# Nanobody mutations against an Omnitrophota RelE toxin

The target is RelE, the toxin of a toxin-antitoxin module, from an unclassified Candidatus Omnitrophota: MYNLEISPSAFKYLEQLTKKHKNVADRIAYSLDRLRTEPLMGKKLMGELKGLRSLRVGDYRVIYCVVARKILIQVIKIGHRREIYT

The starting binder is a 121-residue nanobody (VHH): QVQLVESGGGLVQAGGSLRLSCAASGFPLDSSAVHWYRQAPGKEREWVAAISVMVFLKHYADSVKGRFTISRDNAKNTVYLQMNSLKPEDTAVYYCNVKRFSGDGEDSDYWGQGTQVTVSA

A model of the two together, with the target as the first chain:
Amino acid sequence: MYNLEISPSAFKYLEQLTKKHKNVADRIAYSLDRLRTEPLMGKKLMGELKGLRSLRVGDYRVIYCVVARKILIQVIKIGHRREIYT
Amino acid sequence: QVQLVESGGGLVQAGGSLRLSCAASGFPLDSSAVHWYRQAPGKEREWVAAISVMVFLKHYADSVKGRFTISRDNAKNTVYLQMNSLKPEDTAVYYCNVKRFSGDGEDSDYWGQGTQVTVSA
């Protein structure tokens, strides 16, 4: 089972979602927990984001990487699909 | 059968502490998000705190941040709300809300019956 770290910006985004869109925030947190046993579940990203993965949760995306040597998932960014790559 | 039982409410003087419990039966809480809400007489139900499936993801309303701590004990299938430095404004019925996830499918949403907290001046 992988350990999971969340960047400060992703954590803050979840905190704001929990205040305004609780079901979405809870669903995202559930999907993050699944990554600990299914680290490759997200889609591989290409181009300038090569080495990262994108997990889809409804209209939201979680950008993360897997550091296999450390058995670690690093959540980089969480955002709405229309905003996540800006 | 799914049941949620809140407990730990009561009468306490301002500045005191209480620990609320939300015990679940019929399903494991370790895959659920748990929220605490409160409702004072004549007021709308107010969100207080949340603990996600991932226990390090904890969030609080600004009015309770620094005074209240949410926690989870999976061995006892229970979520706690530790309430310190209580104020008369904290007087309310406190409800736990549990959201169960069924993978990518439909979610279930359960409420307890509530526990009364009264903070006297």
């Amino acid at each position: 089972m992988y350990n999971l770290e969340i960047s400060p910006s992703a954590f803050k985004y979840l905190e704001q979602l929990t205040k305004k869109h609780k079901n979405v925030a809870d669903r995202i947190a559930y999907s993050l927990d699944r990554l600990r046993t299914e680290p490759l579940m997200g889609k591989k990203l290409m181009g300038e984001l090569k080495g990262l993965r994108s997990l889809r949760v409804g209209d939201y995306r979680v950008i993360y990487c897997v550091v296999a040597r450390k058995i670690l998932i690093q959540v980089i960014k969480i955002g709405h699909r229309r905003e996540i790559y800006t | 059968q799914v049941q949620l039982v809140e407990s730990g409410g009561g009468l306490v003087q301002a500045g005191g502490s209480l620990r609320l419990s939300c015990a679940a039966s019929g399903f494991p809480l370790d895959s659920s998000a748990v929220h605490w809400y409160r409702q004072a007489p004549g007021k709308e139900r107010e969100w207080v705190a949340a603990i996600s499936v991932m226990v390090f993801l904890k969030h609080y309303a600004d009015s309770v941040k620094g005074r209240f701590t949410i926690s989870r004990d999976n061995a006892k299938n229970t979520v706690y709300l530790q309430m310190n430095s209580l104020k008369p404004e904290d007087t309310a019925v406190y409800y736990c809300n549990v959201k169960r996830f069924s993978g990518d499918g439909e979610d279930s949403d359960y409420w307890g019956q509530g526990t009364q907290v009264t903070v006297s001046a």

Both chains are numbered sequentially from their first residue. Structures and binding effects alike are computed here, not measured.

The site on the target is mostly helical, with L4 and I6 contributed by strands. It has two characters. One part is greasy, formed by I6, F11 and L14, with L4 and L32 nearby. The other is charged, with K19, K22, D26, R27, D33 and R36 close together and E15 beside the greasy part. In the starting model, the binder's CDR2 covers the greasy part, while CDR1 and CDR3 meet around D26. Framework residues D62 and K65 form salt bridges with K19 and E15.

Each round is compared with the parent sequence, meaning the best design so far.

## Round 1: L57R

Affinity after L57R is predicted to stand far below that of the parent sequence. L57 is in CDR2, where it packs against target residues I6, F11 and L14. With R57 the model settles on no reliable placement, so there are no new contacts to read. A likely reason is that a long, positively charged side chain suits this greasy pocket badly. L57 stays.

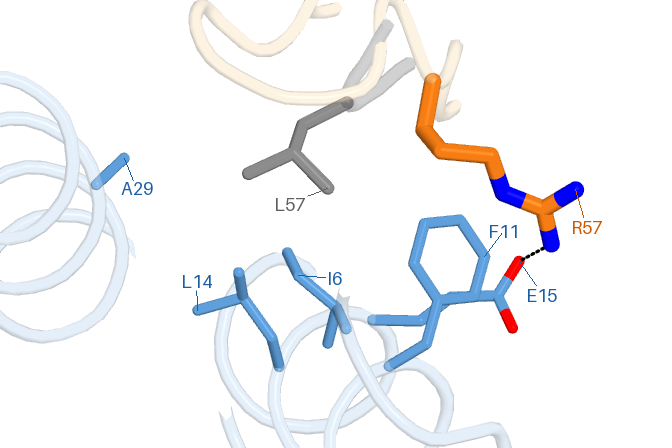
L57R in close-up, with the old side chain in gray, the new one in orange and target residues I6, F11, L14, E15 and A29 in blue. Dashes in these pictures mark polar contacts in a single prediction; the description keeps to bonds found in a majority of the models.

## Round 2: S52Y/H59Y

Relative to the parent sequence, S52Y/H59Y makes the binder a far better predicted binder of the target. Both positions are in CDR2. S52 only grazes A29, whereas Y52 hydrogen-bonds to T18 and D26 and packs on A25, D26 and A29. H59 already packs on F11, E15 and T18; Y59 adds L14 and a hydrogen bond to the backbone of F11. Tyrosine probably suits both places because it offers a broad ring and a polar hydroxyl together, though the pair cannot be separated. Both mutations are carried forward.

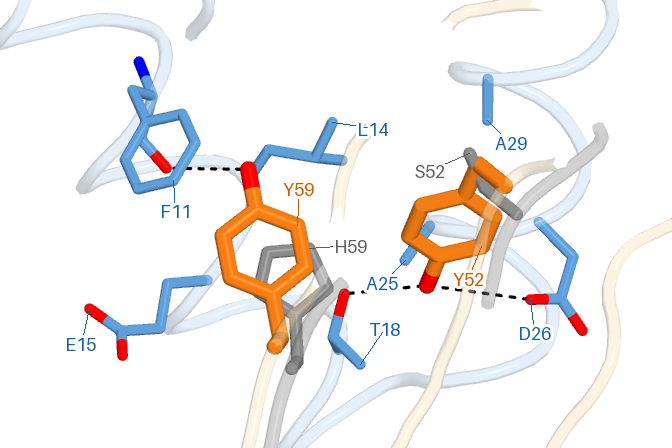
S52Y and H59Y beside target residues F11, L14, E15, T18, A25, D26 and A29.

## Round 3: Y59D/S102A

Incorporating Y59D/S102A is predicted to reduce affinity greatly. Y59 holds the F11 backbone and packs on F11, L14, E15 and T18. S102, in CDR3, uses its own backbone to hydrogen-bond with Y30. Neither replacement gets a dependable placement in the model. D59 would put a negative charge near E15 and greasy neighbors, a plausible source of trouble, but S102A is not tested separately. The parent sequence is unchanged.

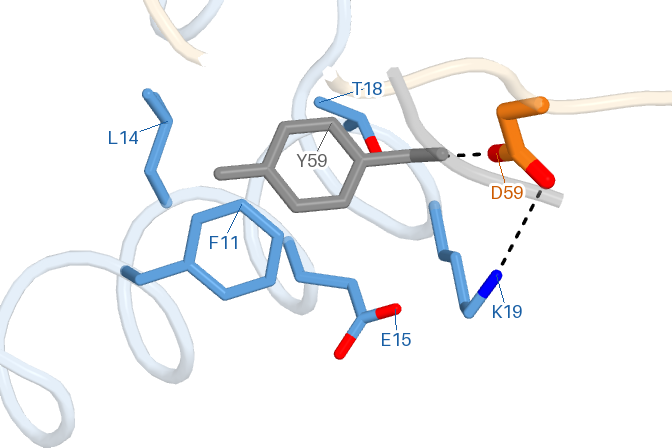
Y59D beside target residues F11, L14, E15, T18 and K19.

## Round 4: Y52F/F101L

The binder with Y52F/F101L is predicted to underperform the parent sequence by a wide margin. F52 still packs on A25, D26 and A29 but loses the hydrogen bonds to T18 and D26. In CDR3, F101 packs on D26, R27 and Y30; L101 keeps D26 and Y30 only. Most of the packing survives, so the contacts do not fully explain so large a drop. The missing hydroxyl is one candidate, no more. Y52 and F101 stay.

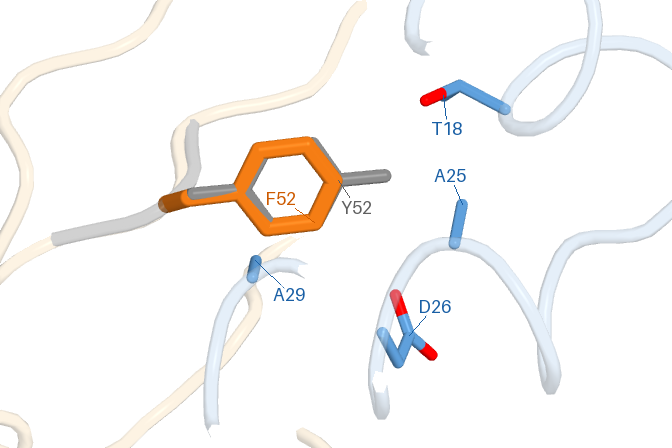
Y52F beside target residues T18, A25, D26 and A29.

## Round 5: A33D/F101L

Affinity after A33D/F101L is predicted to stand far below that of the parent sequence. A33, in CDR1, is a small residue resting against D26, and F101 covers D26, R27 and Y30. The model places neither new side chain reliably. An aspartate at 33 would face the like charge of D26, which may well be the problem, although F101L could contribute. Neither mutation is kept.

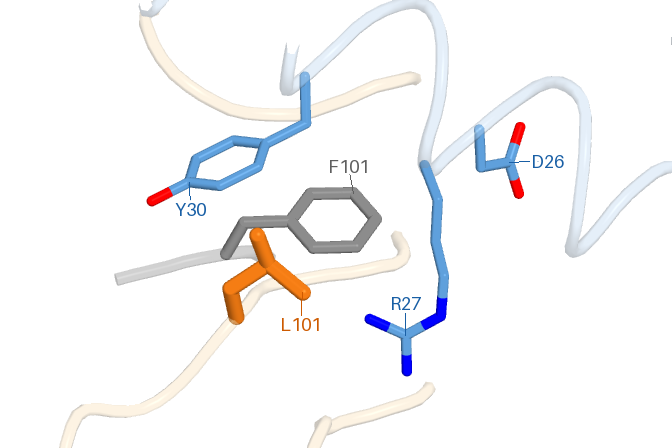
F101L, with the variant laid onto the earlier design's pose, beside target residues D26, R27 and Y30.

## Round 6: Y59M

Relative to the parent sequence, Y59M makes the binder a far poorer predicted binder of the target. This mutation stands alone, so the result belongs to position 59. M59 still packs on F11, L14 and E15, but it loses T18 and the hydrogen bond to the F11 backbone. Elsewhere, K99 gives up its salt bridge with D26 and sits near the like-charged K22. The inference is that greasy bulk alone does not replace tyrosine's ring and hydroxyl. Y59 stays.

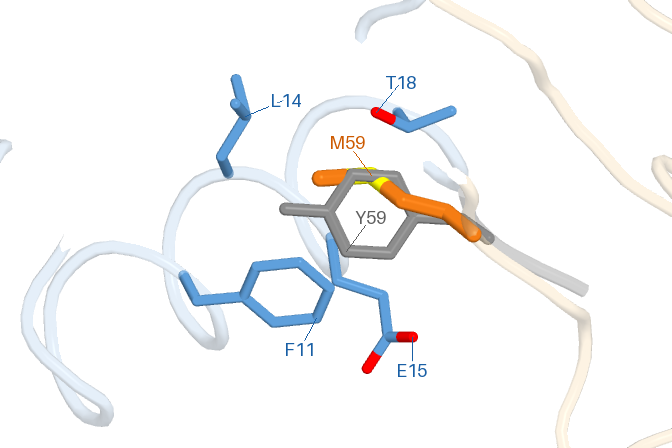
Y59M beside target residues F11, L14, E15 and T18.

## Round 7: L57M/S102T

Incorporating L57M/S102T is predicted to reduce affinity. In this parent, L57 packs on I6 and F11; M57 keeps only I6. S102 hydrogen-bonds to Y30 through its backbone, while T102 hardly meets Y30 at all. Methionine is greasy enough for the pocket, so the thinner contact with F11 may matter more than polarity. The two mutations remain entangled, and the parent sequence is unchanged.

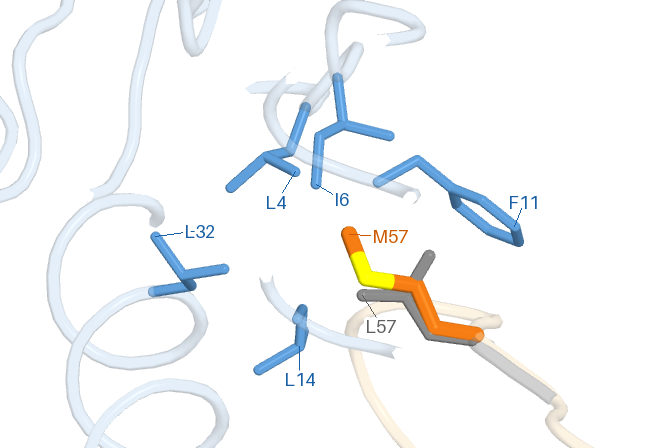
L57M beside target residues L4, I6, F11, L14 and L32.

## Round 8: F101Y/G103V

The binder with F101Y/G103V is predicted to underperform the parent sequence. Y101 keeps the packing on D26, R27 and Y30 and gains a hydrogen bond to D26. G103, also in CDR3, is only marginally in contact with Y30, and V103 is similarly marginal to Y30 and R34. The contacts therefore do not explain the loss. Valine's added bulk in place of glycine might disturb the loop, but that is a guess. F101 and G103 stay.

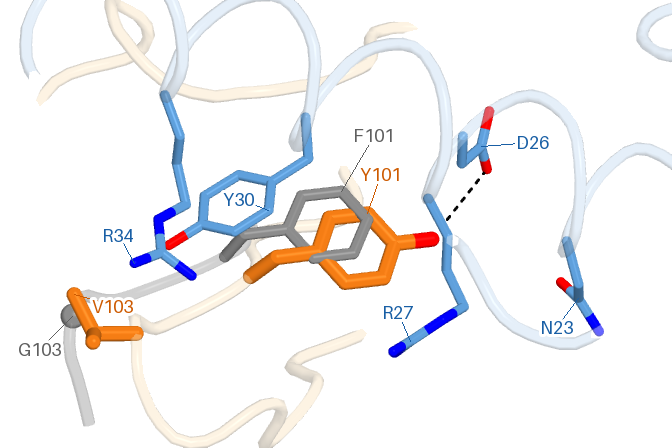
F101Y and G103V beside target residues N23, D26, R27, Y30 and R34.

## Round 9: V55A

Affinity after V55A is predicted to stand above that of the parent sequence. V55, in CDR2, packs on L32 and D33, and A55 has no lasting contact with the target. Its neighbors take over: V53 packs on D33, and M54 on L4 and L32, though M54 loses a backbone hydrogen bond to R36. The smaller side chain probably gives these neighbors room. V55A is carried forward.

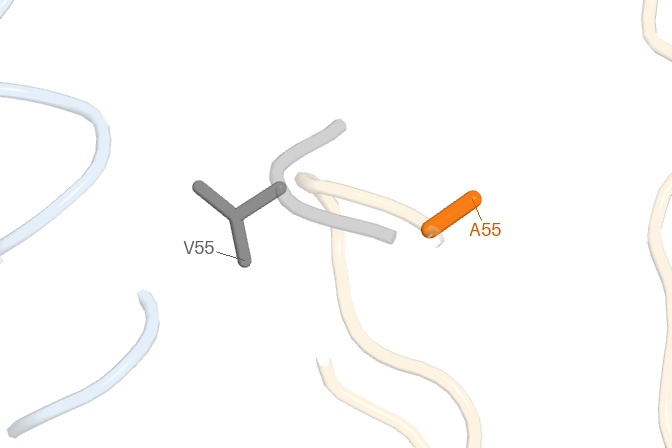
V55A, with the old binder laid onto the new pose and no target residue close enough to be drawn.

## Round 10: A33S/K99S

Relative to the parent sequence, A33S/K99S makes the binder a better predicted binder of the target. S33 packs on D26 just as A33 does. In CDR3, K99 has a salt bridge with D26 and a hydrogen bond to N23; S99 instead hydrogen-bonds to both K22 and D26. N97 now hydrogen-bonds to K22, and D109 forms a salt bridge with it. Removing a positive charge near K22 may be what makes this possible, though the mutations are not separated. Both are carried forward.

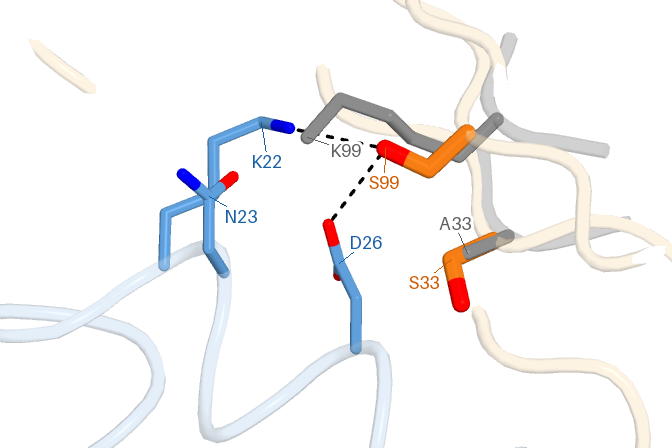
A33S and K99S beside target residues K22, N23 and D26.

## Round 11: Y59H/S99R

Incorporating Y59H/S99R is predicted to reduce affinity greatly. H59 keeps the hydrogen bond to the F11 backbone and the packing on F11, L14 and E15. R99 still packs on D26 but sits near K22, whose hydrogen bond with S99 is gone. The salt bridge between D62 and K19 also disappears. Like charges at R99 and K22 are a reasonable suspect, but histidine is not cleared. Y59 and S99 stay.

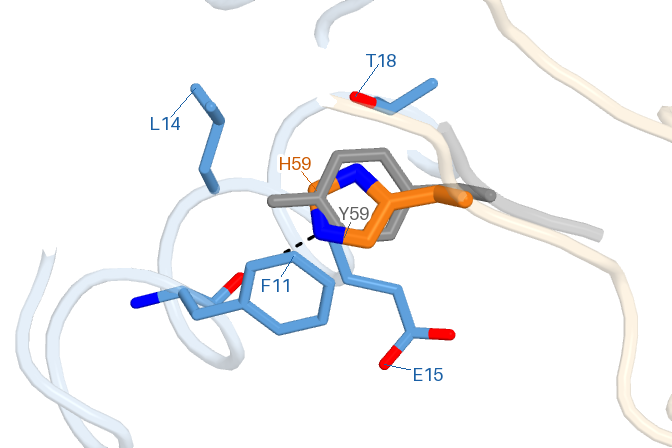
Y59H beside target residues F11, L14, E15 and T18.

## Round 12: Y59L/D109E

The binder with Y59L/D109E is predicted to underperform the parent sequence by a wide margin. L59 packs on F11, E15 and T18 but loses L14 and the hydrogen bond to the F11 backbone. E109, in CDR3, keeps D109's salt bridge with K22. The visible damage is thus at 59, where leucine lacks both ring and hydroxyl, although D109E is not tested alone. Neither mutation is kept.

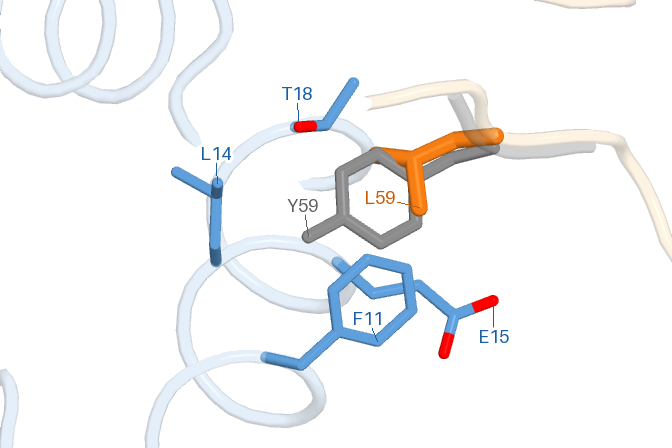
Y59L beside target residues F11, L14, E15 and T18.

## Round 13: S33R/N97E

Affinity after S33R/N97E is predicted to stand far below that of the parent sequence. S33 packs on D26, and N97 hydrogen-bonds to K22. Neither replacement is placed reliably, even though each would bring a charge opposite to that of its old partner. Arginine's size at a position that holds a small residue may be the difficulty, but the pair leaves this open. S33 and N97 stay.

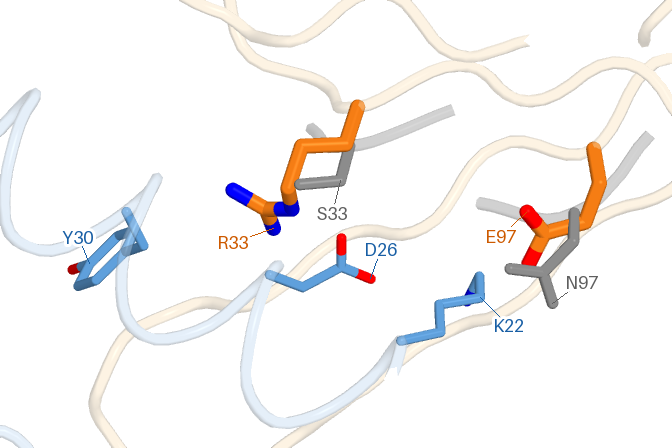
S33R and N97E beside target residues K22, D26 and Y30.

## Round 14: F101L

Relative to the parent sequence, F101L makes the binder a roughly equivalent predicted binder of the target. L101 still packs on D26, R27 and Y30, and the backbone of S102 gains a hydrogen bond to R27. Tested alone, leucine seems to supply enough greasy surface here, so an aromatic ring is not strictly needed. With no predicted gain, F101 stays in the parent sequence.

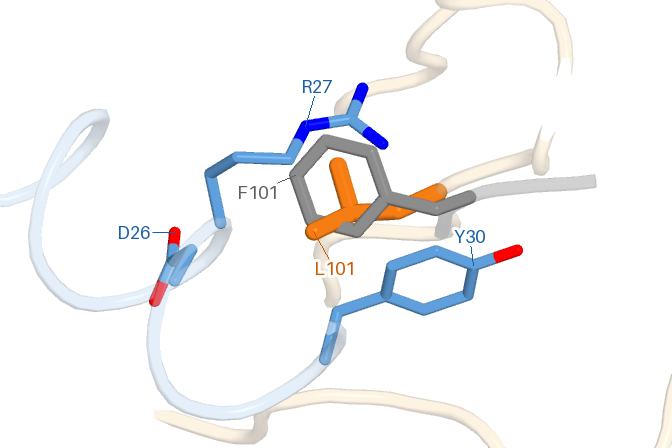
F101L beside target residues D26, R27 and Y30.

## Round 15: V53L/Y59L

Incorporating V53L/Y59L is predicted to reduce affinity greatly. L53, in CDR2, keeps V53's packing on D33 and adds Y30. L59 keeps F11, L14 and E15 and adds T18, but the hydrogen bond to the F11 backbone is lost. More packing does not rescue the design, which fits the idea that position 59 needs a polar group as well as bulk. V53 and Y59 stay.

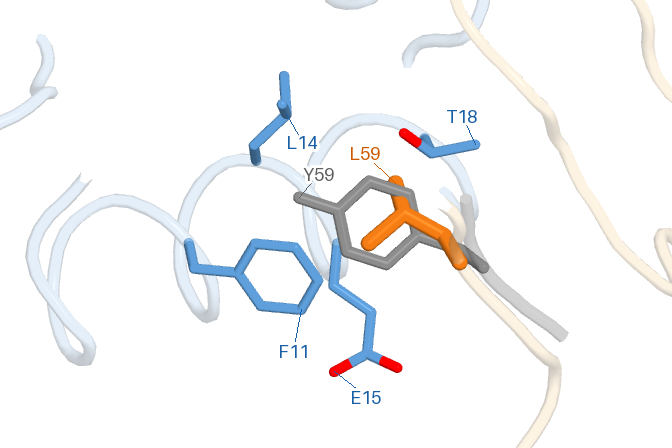
Y59L beside target residues F11, L14, E15 and T18.

## Round 16: S33K/S102L

The binder with S33K/S102L is predicted to underperform the parent sequence by a wide margin. K33 still packs on D26, and position 102 has no lasting contact before or after. The losses lie elsewhere: S99 no longer packs on D26, and D107 drops its salt bridge with R27. Losing that charge pairing may contribute, but the mutation responsible cannot be identified. S33 and S102 stay.

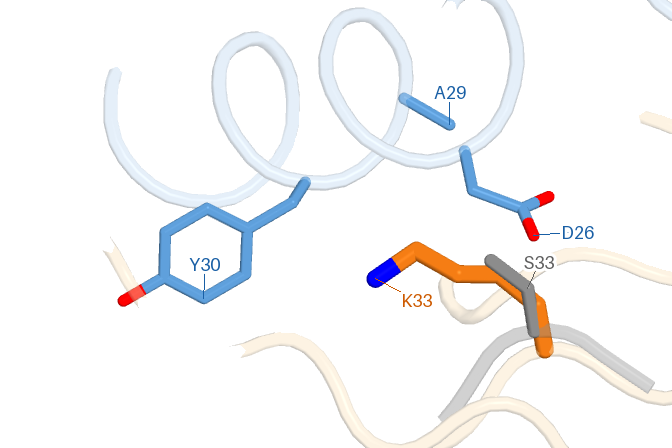
S33K beside target residues D26, A29 and Y30.

## Round 17: Y52L/L57V

Affinity after Y52L/L57V is predicted to stand about level with that of the parent sequence. L52 loses Y52's hydrogen bond to T18 but keeps A29 and adds L14. V57 retains only F11 from L57's packing on I6, F11 and L14. V53 and M54 both gain packing on A29, and this extra greasy contact may offset the losses. The hydroxyl at 52 is therefore not indispensable. The parent sequence is unchanged.

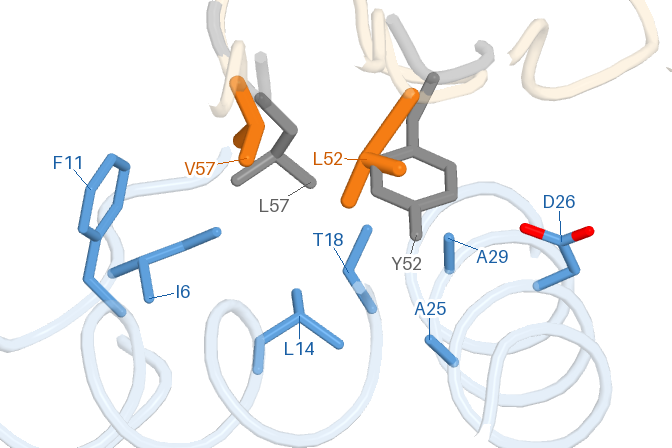
Y52L and L57V beside target residues I6, F11, L14, T18, A25, D26 and A29.

## Round 18: Y52F/F56H

Relative to the parent sequence, Y52F/F56H makes the binder a far poorer predicted binder of the target. F52 loses the hydrogen bond to T18 yet packs on T18, A25, D26 and A29. F56, in CDR2, makes only marginal contact with L4, I6 and F11, and H56 makes none that lasts. L57 also loses L14. These changes look too small to explain the outcome, and neither mutation is isolated. Y52 and F56 stay.

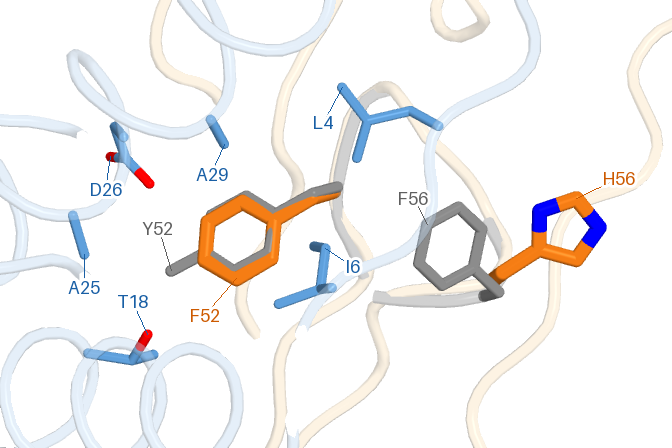
Y52F and F56H beside target residues L4, I6, T18, A25, D26 and A29.

## The best design and what the target wants

The best design overall is the one from Round 10, predicted to bind far better than the start. It carries A33S, S52Y, V55A, H59Y and K99S: QVQLVESGGGLVQAGGSLRLSCAASGFPLDSSSVHWYRQAPGKEREWVAAIYVMAFLKYYADSVKGRFTISRDNAKNTVYLQMNSLKPEDTAVYYCNVSRFSGDGEDSDYWGQGTQVTVSA

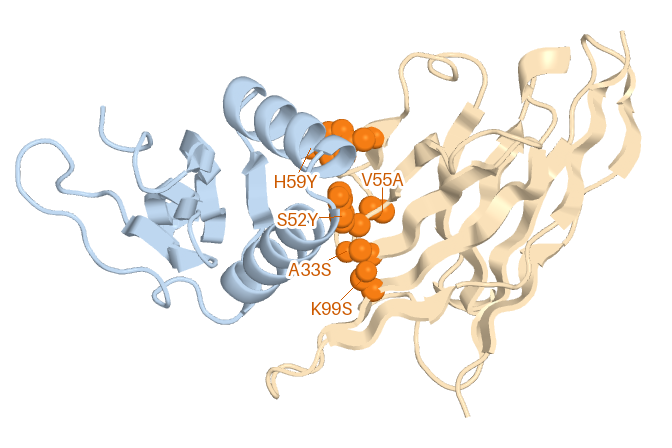
The whole final complex, with the target in pale blue, the binder in pale orange and the side chains that differ from the start as orange spheres.

The predictions favor a binder that treats the two parts of this site differently. Over F11, L14 and E15, they favor tyrosine at 59, which combines a ring with a hydrogen bond to the F11 backbone. Methionine alone costs a great deal, and leucine, histidine and aspartate all appear only in losing pairs. Position 57 wants a greasy side chain reaching I6, F11 and L14. Arginine is strongly disfavored, while valine is tolerated alongside Y52L.

At 52, tyrosine is a sound choice, but its hydroxyl is not a firm rule: phenylalanine falls in two losing pairs, yet leucine holds level beside L57V. At 55, small is better, leaving V53 and M54 to cover L4, L32 and D33.

Around K22 and D26, the predictions favor small residues at 33 and 99, with serine at both in the best design. Charged replacements there all sit in losing pairs, so caution is wiser than certainty. Acidic residues are better placed at D62, D107 and D109, where they pair with K19, R27 and K22, while K65 pairs with E15. Position 101 needs greasy bulk over D26, R27 and Y30, and either phenylalanine or leucine serves. The main things to avoid are charge in the greasy pocket, loss of Y59, and added positive charge beside K22.